Substitutions in a minibinder against sigma-24

The target is RNA polymerase subunit sigma-24 from Chloroflexota, or possibly one domain of it.

Target sequence: MPLSDAELLRRAQEADKHALGEIYDTYSQRVYVYAYRLSGEATLAQEVMAETFYRFLLALRAGGGPREHLAAYLFRVAHNLIADHYRKRSRTELSLDESLVADTADPDDEMAEAHAQARARAALWQLTPEQRQVITLKYLEGLSNEEVAVTLDKPVGAVKSLQSRALAALRRVLSKETEGALR

The site is mostly helical, with a hydrophobic patch bordered by charged and polar side chains. A 90-residue minibinder meets it with two helices.

Starting binder sequence: GLSMAEKKVRLAAATRALAEAAAELREVSRQFIEVKNRPDAGSPEGQAELRRLRARERELFIEIYFLIQEISDLTRQIYRLAGLPPPDDD

In silico complex, binder last:
Amino acid sequence: MPLSDAELLRRAQEADKHALGEIYDTYSQRVYVYAYRLSGEATLAQEVMAETFYRFLLALRAGGGPREHLAAYLFRVAHNLIADHYRKRSRTELSLDESLVADTADPDDEMAEAHAQARARAALWQLTPEQRQVITLKYLEGLSNEEVAVTLDKPVGAVKSLQSRALAALRRVLSKETEGALR
Amino acid sequence: GLSMAEKKVRLAAATRALAEAAAELREVSRQFIEVKNRPDAGSPEGQAELRRLRARERELFIEIYFLIQEISDLTRQIYRLAGLPPPDDD
């Protein structure tokens, strides 16, 4: 059975090279995929992945950093880096170009998947930062309410309330897009 | 024991090594994306290069961990020898 996050983190605090390597091997691709799902940009996702791990190592330095739920911790760092990036950049690069996607001559199955991913991404970025984090941790990465609560430093009841508000917000965004499209 | 002066020399060296390792990690990461975006990325040669770059990232990650710990240890020792409280979250 693979080592638990708590055991990997304990060994990493003790300068165990094998634990450090295992952490990187286990989580680097997952952090990249998470960042790509949020950004849609391979270059940004790779940069965020590298910076996420650098910040994780800084957190370990003084005996800090997570004690468990390592994936959730790394995803939170990655999310905040991407949110900071887009705060500094024009919103025009984040907007979906529905007419451009619809006008391309690309194969239908590739375009359908890309369109669905872009639509989901756009909807997520209309949520508050906390709402987006709850949704991505719960539904993209499959974390429990307890794992999310620890990651966000909130009571489980607050996570449930935030989740409810986030789902309502997503429903409103997706309903507006459906009504606007008149398909 | 190392003297205060020796600790400061080692701290400066570790600090430079950390900057160099972090810069190389960023460059390796950039190279990974460059190779991944090439038309031949799926070829055996492209996949081997991607594996090599991932392996180098892993090496740098481990190296950076030990450099960060060394810098923290030396900084705390220097502060204690100077009669100062150790810094938080170095």

Every structure and every effect on binding described here is computed, not measured. Each mutant is made from the best design so far and compared with it.

Binder R54, in the second helix, hydrogen-bonds to target Q29. Is the R54D mutant likely to gain or lose affinity?

Prediction: Likely to lose affinity. The mutant cannot be placed reliably on the target, so its contacts are unknown. Aspartate may be too short to reach Q29, and its negative charge may sit poorly near target D25.

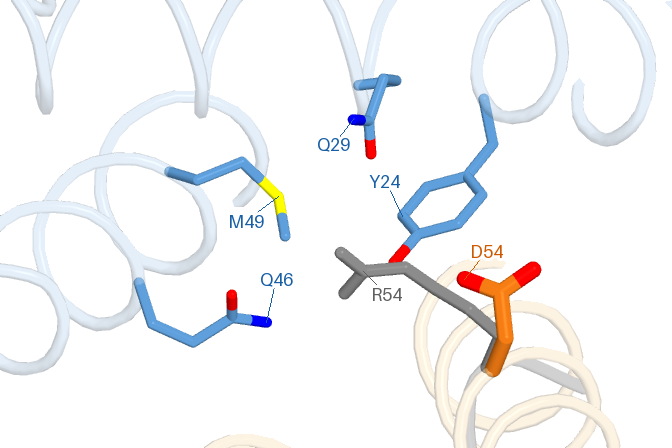
R54D is shown with the old side chain in gray, the new one in orange, and target Y24, Q29, Q46 and M49 in blue. Dashes in these pictures mark polar contacts in a single prediction; some don't hold up in repeat predictions, and the text doesn't count them.

Does R54Q, which puts a neutral amide in place of the same arginine bonded to target Q29, help or hurt?

Prediction: It hurts. Again no dependable bound arrangement emerges. Glutamine can form hydrogen bonds, so the starting interface may rely on arginine's reach or charge.

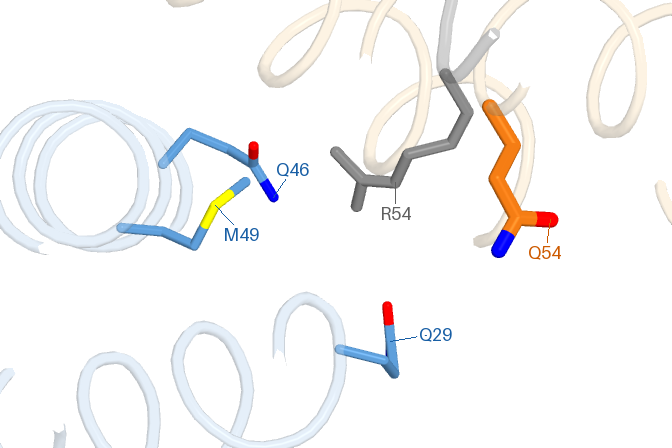
R54Q is shown with target Q29, Q46 and M49.

Binder I33, in the first helix, rests against target Q46. What is the effect of I33V on binding?

Prediction: Negative. The mutant's position on the target is uncertain. Valine is one carbon smaller, and the starting interface may be unable to spare even that much packing.

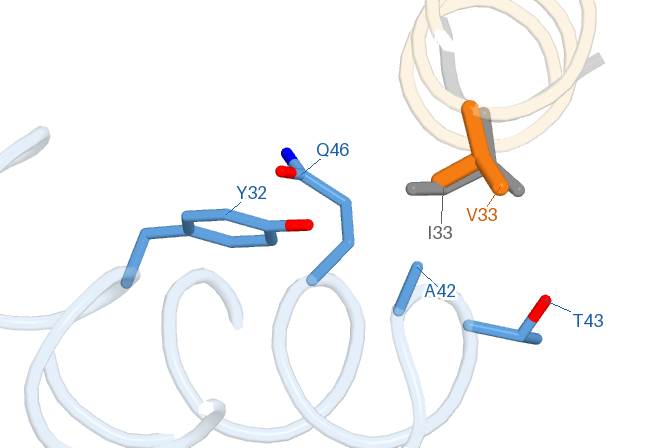
I33V is shown with target Y32, A42, T43 and Q46.

Binder I62, in the second helix, lies against target K17. Does I62A make this a better binder?

Prediction: No, a worse one. The complex cannot be modelled with confidence. Alanine probably gives up contact with the hydrocarbon stretch of the lysine, which offers a packing surface despite its charged tip.

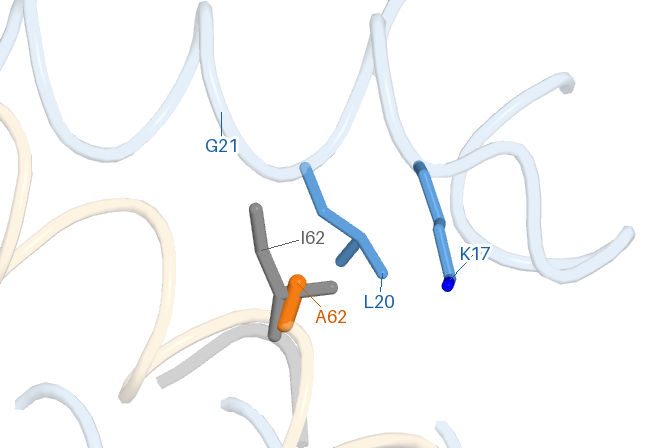
I62A is shown with target K17, L20 and G21.

Binder S72, farther along the second helix, touches R61 in a target loop. What does S72D do to binding?

Prediction: It greatly enhances binding. D72 keeps the R61 contact and hydrogen-bonds to the backbone of target A62, while binder R26 gains a salt bridge to target E51. A carboxylate plausibly suits this spot because it can accept a backbone hydrogen bond beside a positive side chain. S72D is carried forward.

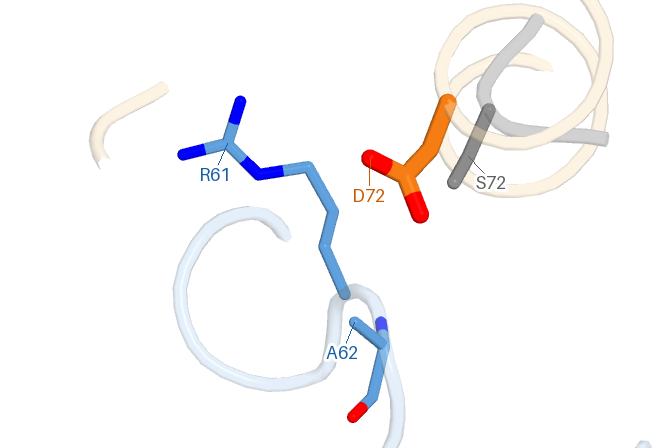
S72D is shown with target R61 and A62.

Binder Q69, a helical turn from D72, only grazes target L60 and R61. Is Q69Y likely to raise or lower affinity?

Prediction: Likely to lower it sharply. No trustworthy placement is found, so there are no contacts to explain the loss. One possibility is that a large, rigid ring does not fit beside the target loop.

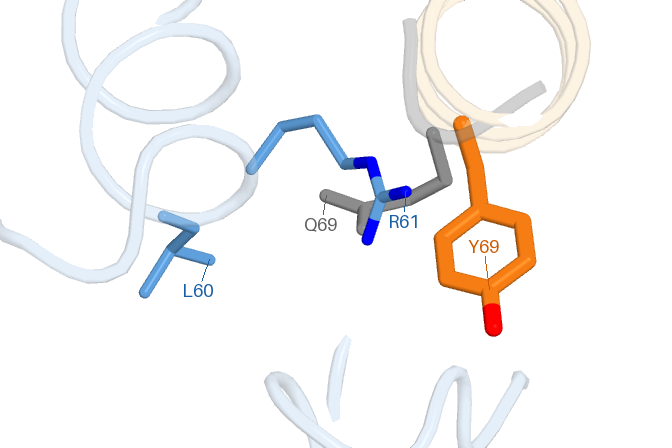
Q69Y is shown with target L60 and R61.

In the best design so far, binder S29 on the first helix makes only slight contact with target Q46 and A50. Does S29F help or hurt?

Prediction: It helps. F29 settles against target Y32, Q46 and M49. Elsewhere, binder L18 gains packing with target Y54, binder R26 with target A50, and binder F32 with target Q29. The ring seems to fill space that serine leaves open, seating the whole helix more closely. S29F is kept alongside S72D.

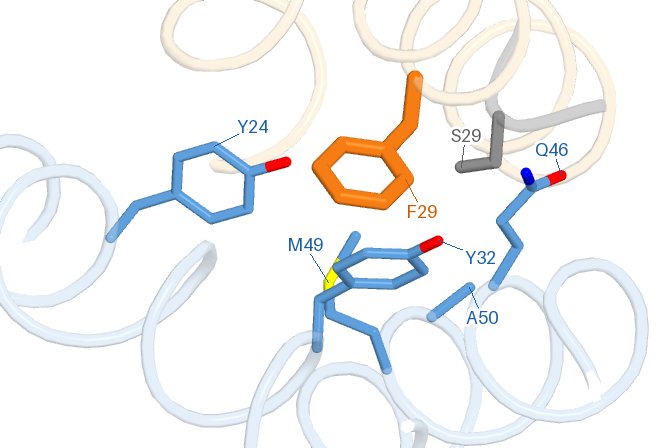
S29F is shown with target Y24, Y32, Q46, M49 and A50.

Binder Q69 still just brushes target L60 and R61. What is the effect of Q69I?

Prediction: Neutral. I69 and binder Y65 both pack against target R61, and binder D72 and D73 form salt bridges with it, but Y65 loses its hydrogen bond to the backbone of target A12. The changes seem to add up to little. Q69 stays.

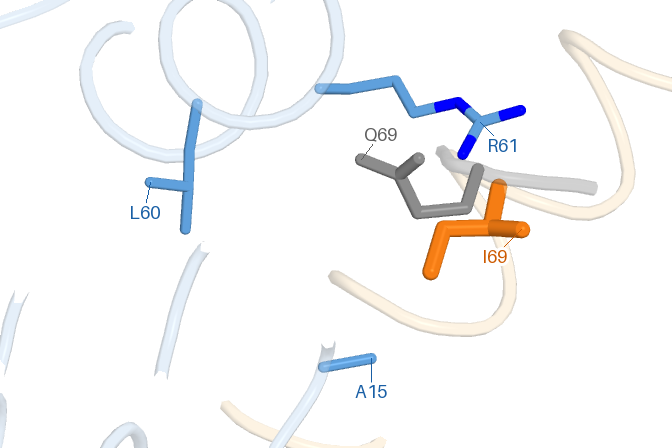
Q69I is shown with target A15, L60 and R61.

Binder D89, in the loop at the end of the chain, has a glancing contact with target A62. Does D89E make a better binder?

Prediction: No, it is about the same. E89 holds no lasting contact with the target, which suggests that this position contributes little. A salt bridge appears between binder R26 and target E47 without evident benefit, and the substitution is not kept.

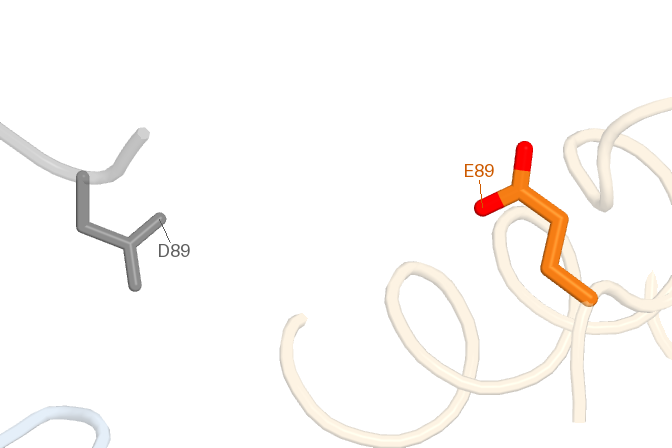
D89E is shown with the old binder laid onto the new pose and no target residue near enough to draw.

Binder F32, in the first helix, sits against target Q29. What does F32N do to binding?

Prediction: It leaves binding essentially unchanged. N32 hydrogen-bonds to Q29 instead of packing against it. Glutamine offers both a carbon chain and a polar amide, so either kind of partner appears to serve. F32 is retained.

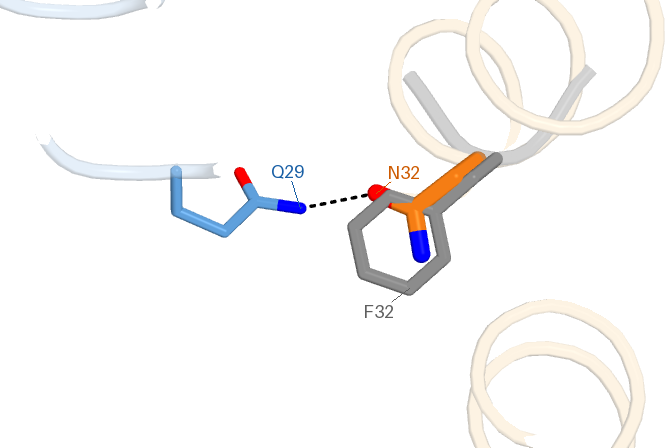
F32N is shown with target Q29.

Binder L18, earlier in the first helix, leans on target Y54. Is the L18K mutant likely to gain or lose affinity?

Prediction: Likely neither; affinity probably holds. K18 still lies against Y54 and also hydrogen-bonds to it. Lysine's long carbon chain probably stands in for leucine, while the new bond may only repay the cost of drawing its charge partly out of water. L18 stays.

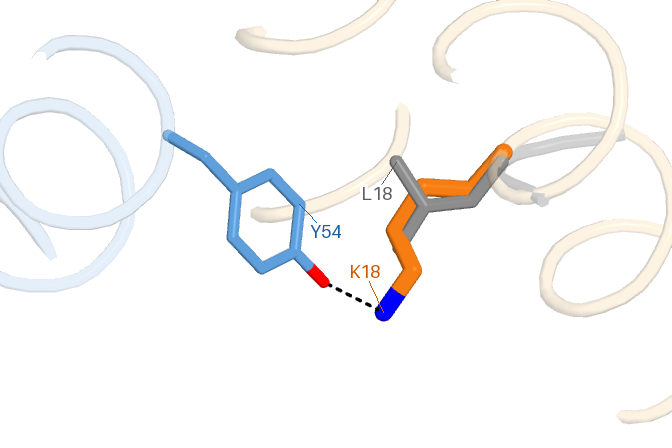
L18K is shown with target Y54.

D89A removes the charge from the binder's tail aspartate, which skims target A62. Does it help or hurt?

Prediction: Neither. Like glutamate, alanine here makes no persistent contact with the target. Neither the length nor the charge of this side chain seems to matter much, and D89 remains.

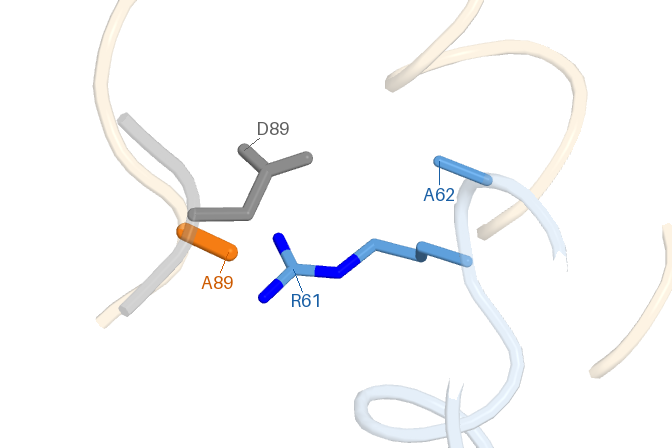
D89A is shown with target R61 and A62.

Binder R58, in the second helix, lies across target G21 and D25 and forms a salt bridge with the aspartate. What is the effect of R58K?

Prediction: Neutral. K58 keeps those contacts, including the salt bridge, and also reaches target Y24. Binder K36 takes over from binder F32 against target Q29, while binder R54 loses its bonds to D25 and rests on Y24. Either long, positive side chain apparently complements the aspartate. R58 is retained.

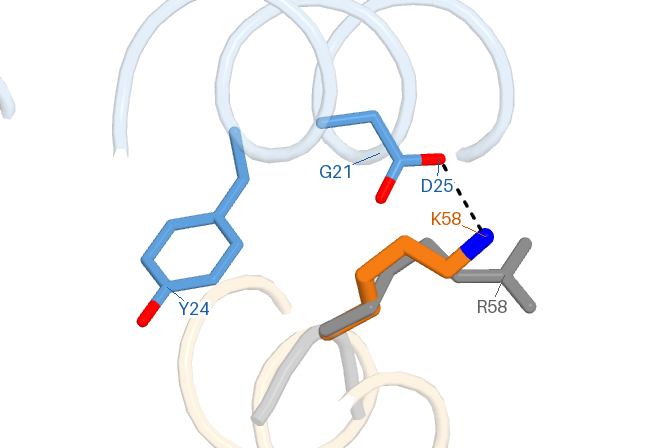
R58K is shown with target G21, Y24 and D25.

In the best design so far, binder R54 forms a salt bridge with target D25, hydrogen-bonds to that residue's backbone and to target S28, and touches target Q29. Does R54Q make a better binder in this setting?

Prediction: No, it is much the same. Q54 has only faint contact with D25 and Q29, yet losing the arginine's bonds carries no clear cost. The same substitution is predicted to hurt the starting design, so binder F29 and D72 may now give enough support to make the arginine dispensable. R54 stays.

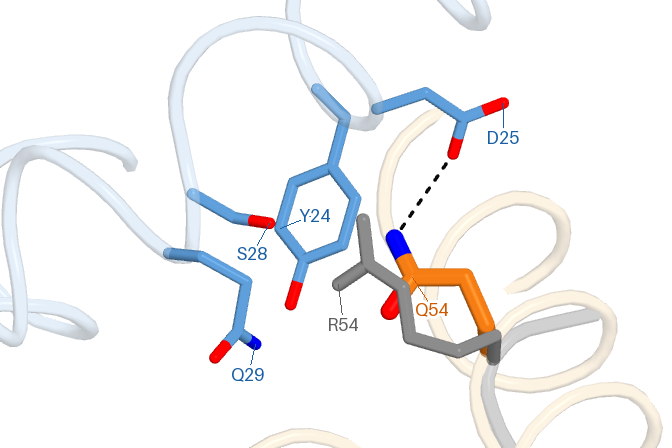
R54Q is shown with target Y24, D25, S28 and Q29.

Binder Y65, in the second helix, nestles among target A15, L20, L57 and L60 and hydrogen-bonds to the backbone of target A12. What does Y65F do to binding?

Prediction: It leaves binding about where it is. F65 lacks the hydroxyl for the hydrogen bond but keeps the same hydrophobic neighbours. The ring therefore seems to supply most of this position's contribution. The substitution is not carried forward.

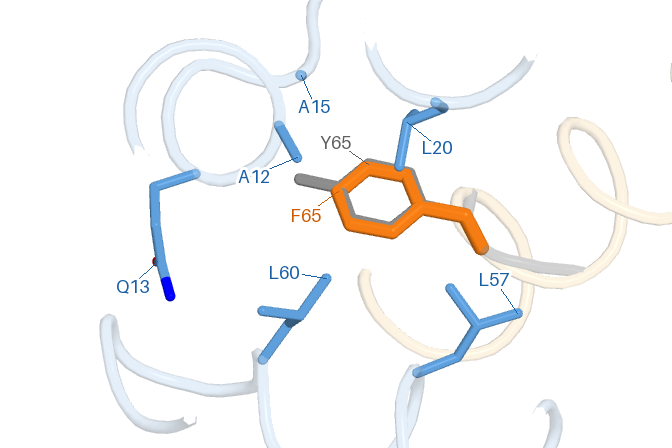
Y65F is shown with target A12, Q13, A15, L20, L57 and L60.

Binder F61, one turn earlier on the same helix, contacts target L20, Y24, F53, F56 and L57. Is F61V likely to raise or lower affinity?

Prediction: Likely to lower it. V61 reaches only Y24 and L57. Binder R54 also loses its salt bridge to target D25, while binder Q69 gains contact with target R61. Valine is hydrophobic but probably too short to fill the pocket that the ring occupies, so F61 stays.

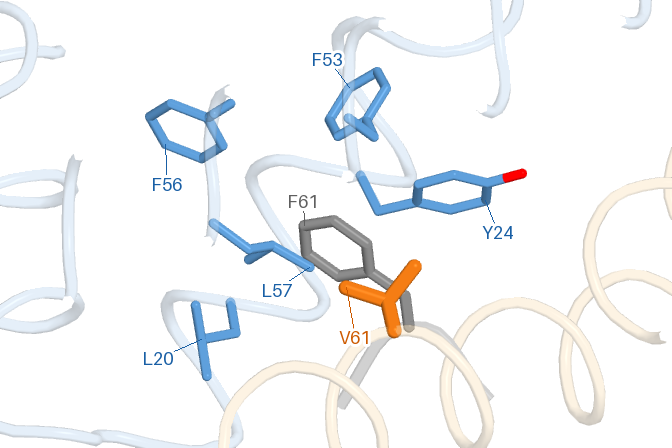
F61V is shown with target L20, Y24, F53, F56 and L57.

The best design overall carries S29F and S72D. It is predicted to bind far better than the starting design, and its interface is modelled with confidence.

Final binder sequence: GLSMAEKKVRLAAATRALAEAAAELREVFRQFIEVKNRPDAGSPEGQAELRRLRARERELFIEIYFLIQEIDDLTRQIYRLAGLPPPDDD

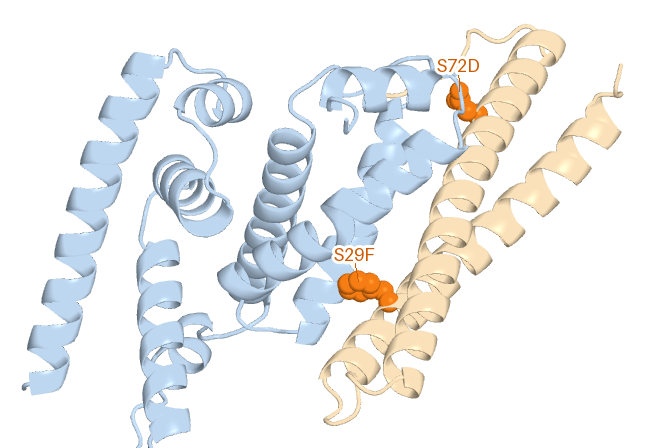
The whole final complex is shown with the target in pale blue, the binder in pale orange, and the S29F and S72D side chains as orange spheres.

What does this target want from a binder? The predictions favor aromatic rings on the second helix, facing the hydrophobic patch around target L20, F53, F56 and L57. Binder position 61 does better with phenylalanine than valine, and position 65 accepts tyrosine or phenylalanine. Binder I64, F66 and I68 extend this surface, though no mutant tests them. The largest predicted gain comes from aspartate at binder position 72, beside target R61 and A62, and a further one from phenylalanine at binder position 29, against target Y32, Q46 and M49.

Around that core, the predictions allow arginine or lysine at binder position 58, opposite target D25, and tolerate the substitutions tried at binder positions 18, 32 and 89. They argue against tyrosine at 69 and against shrinking F61. In the starting design they also disfavor trimming I33 or I62 and replacing R54 with aspartate or glutamine, although glutamine is tolerated once F29 and D72 are in place.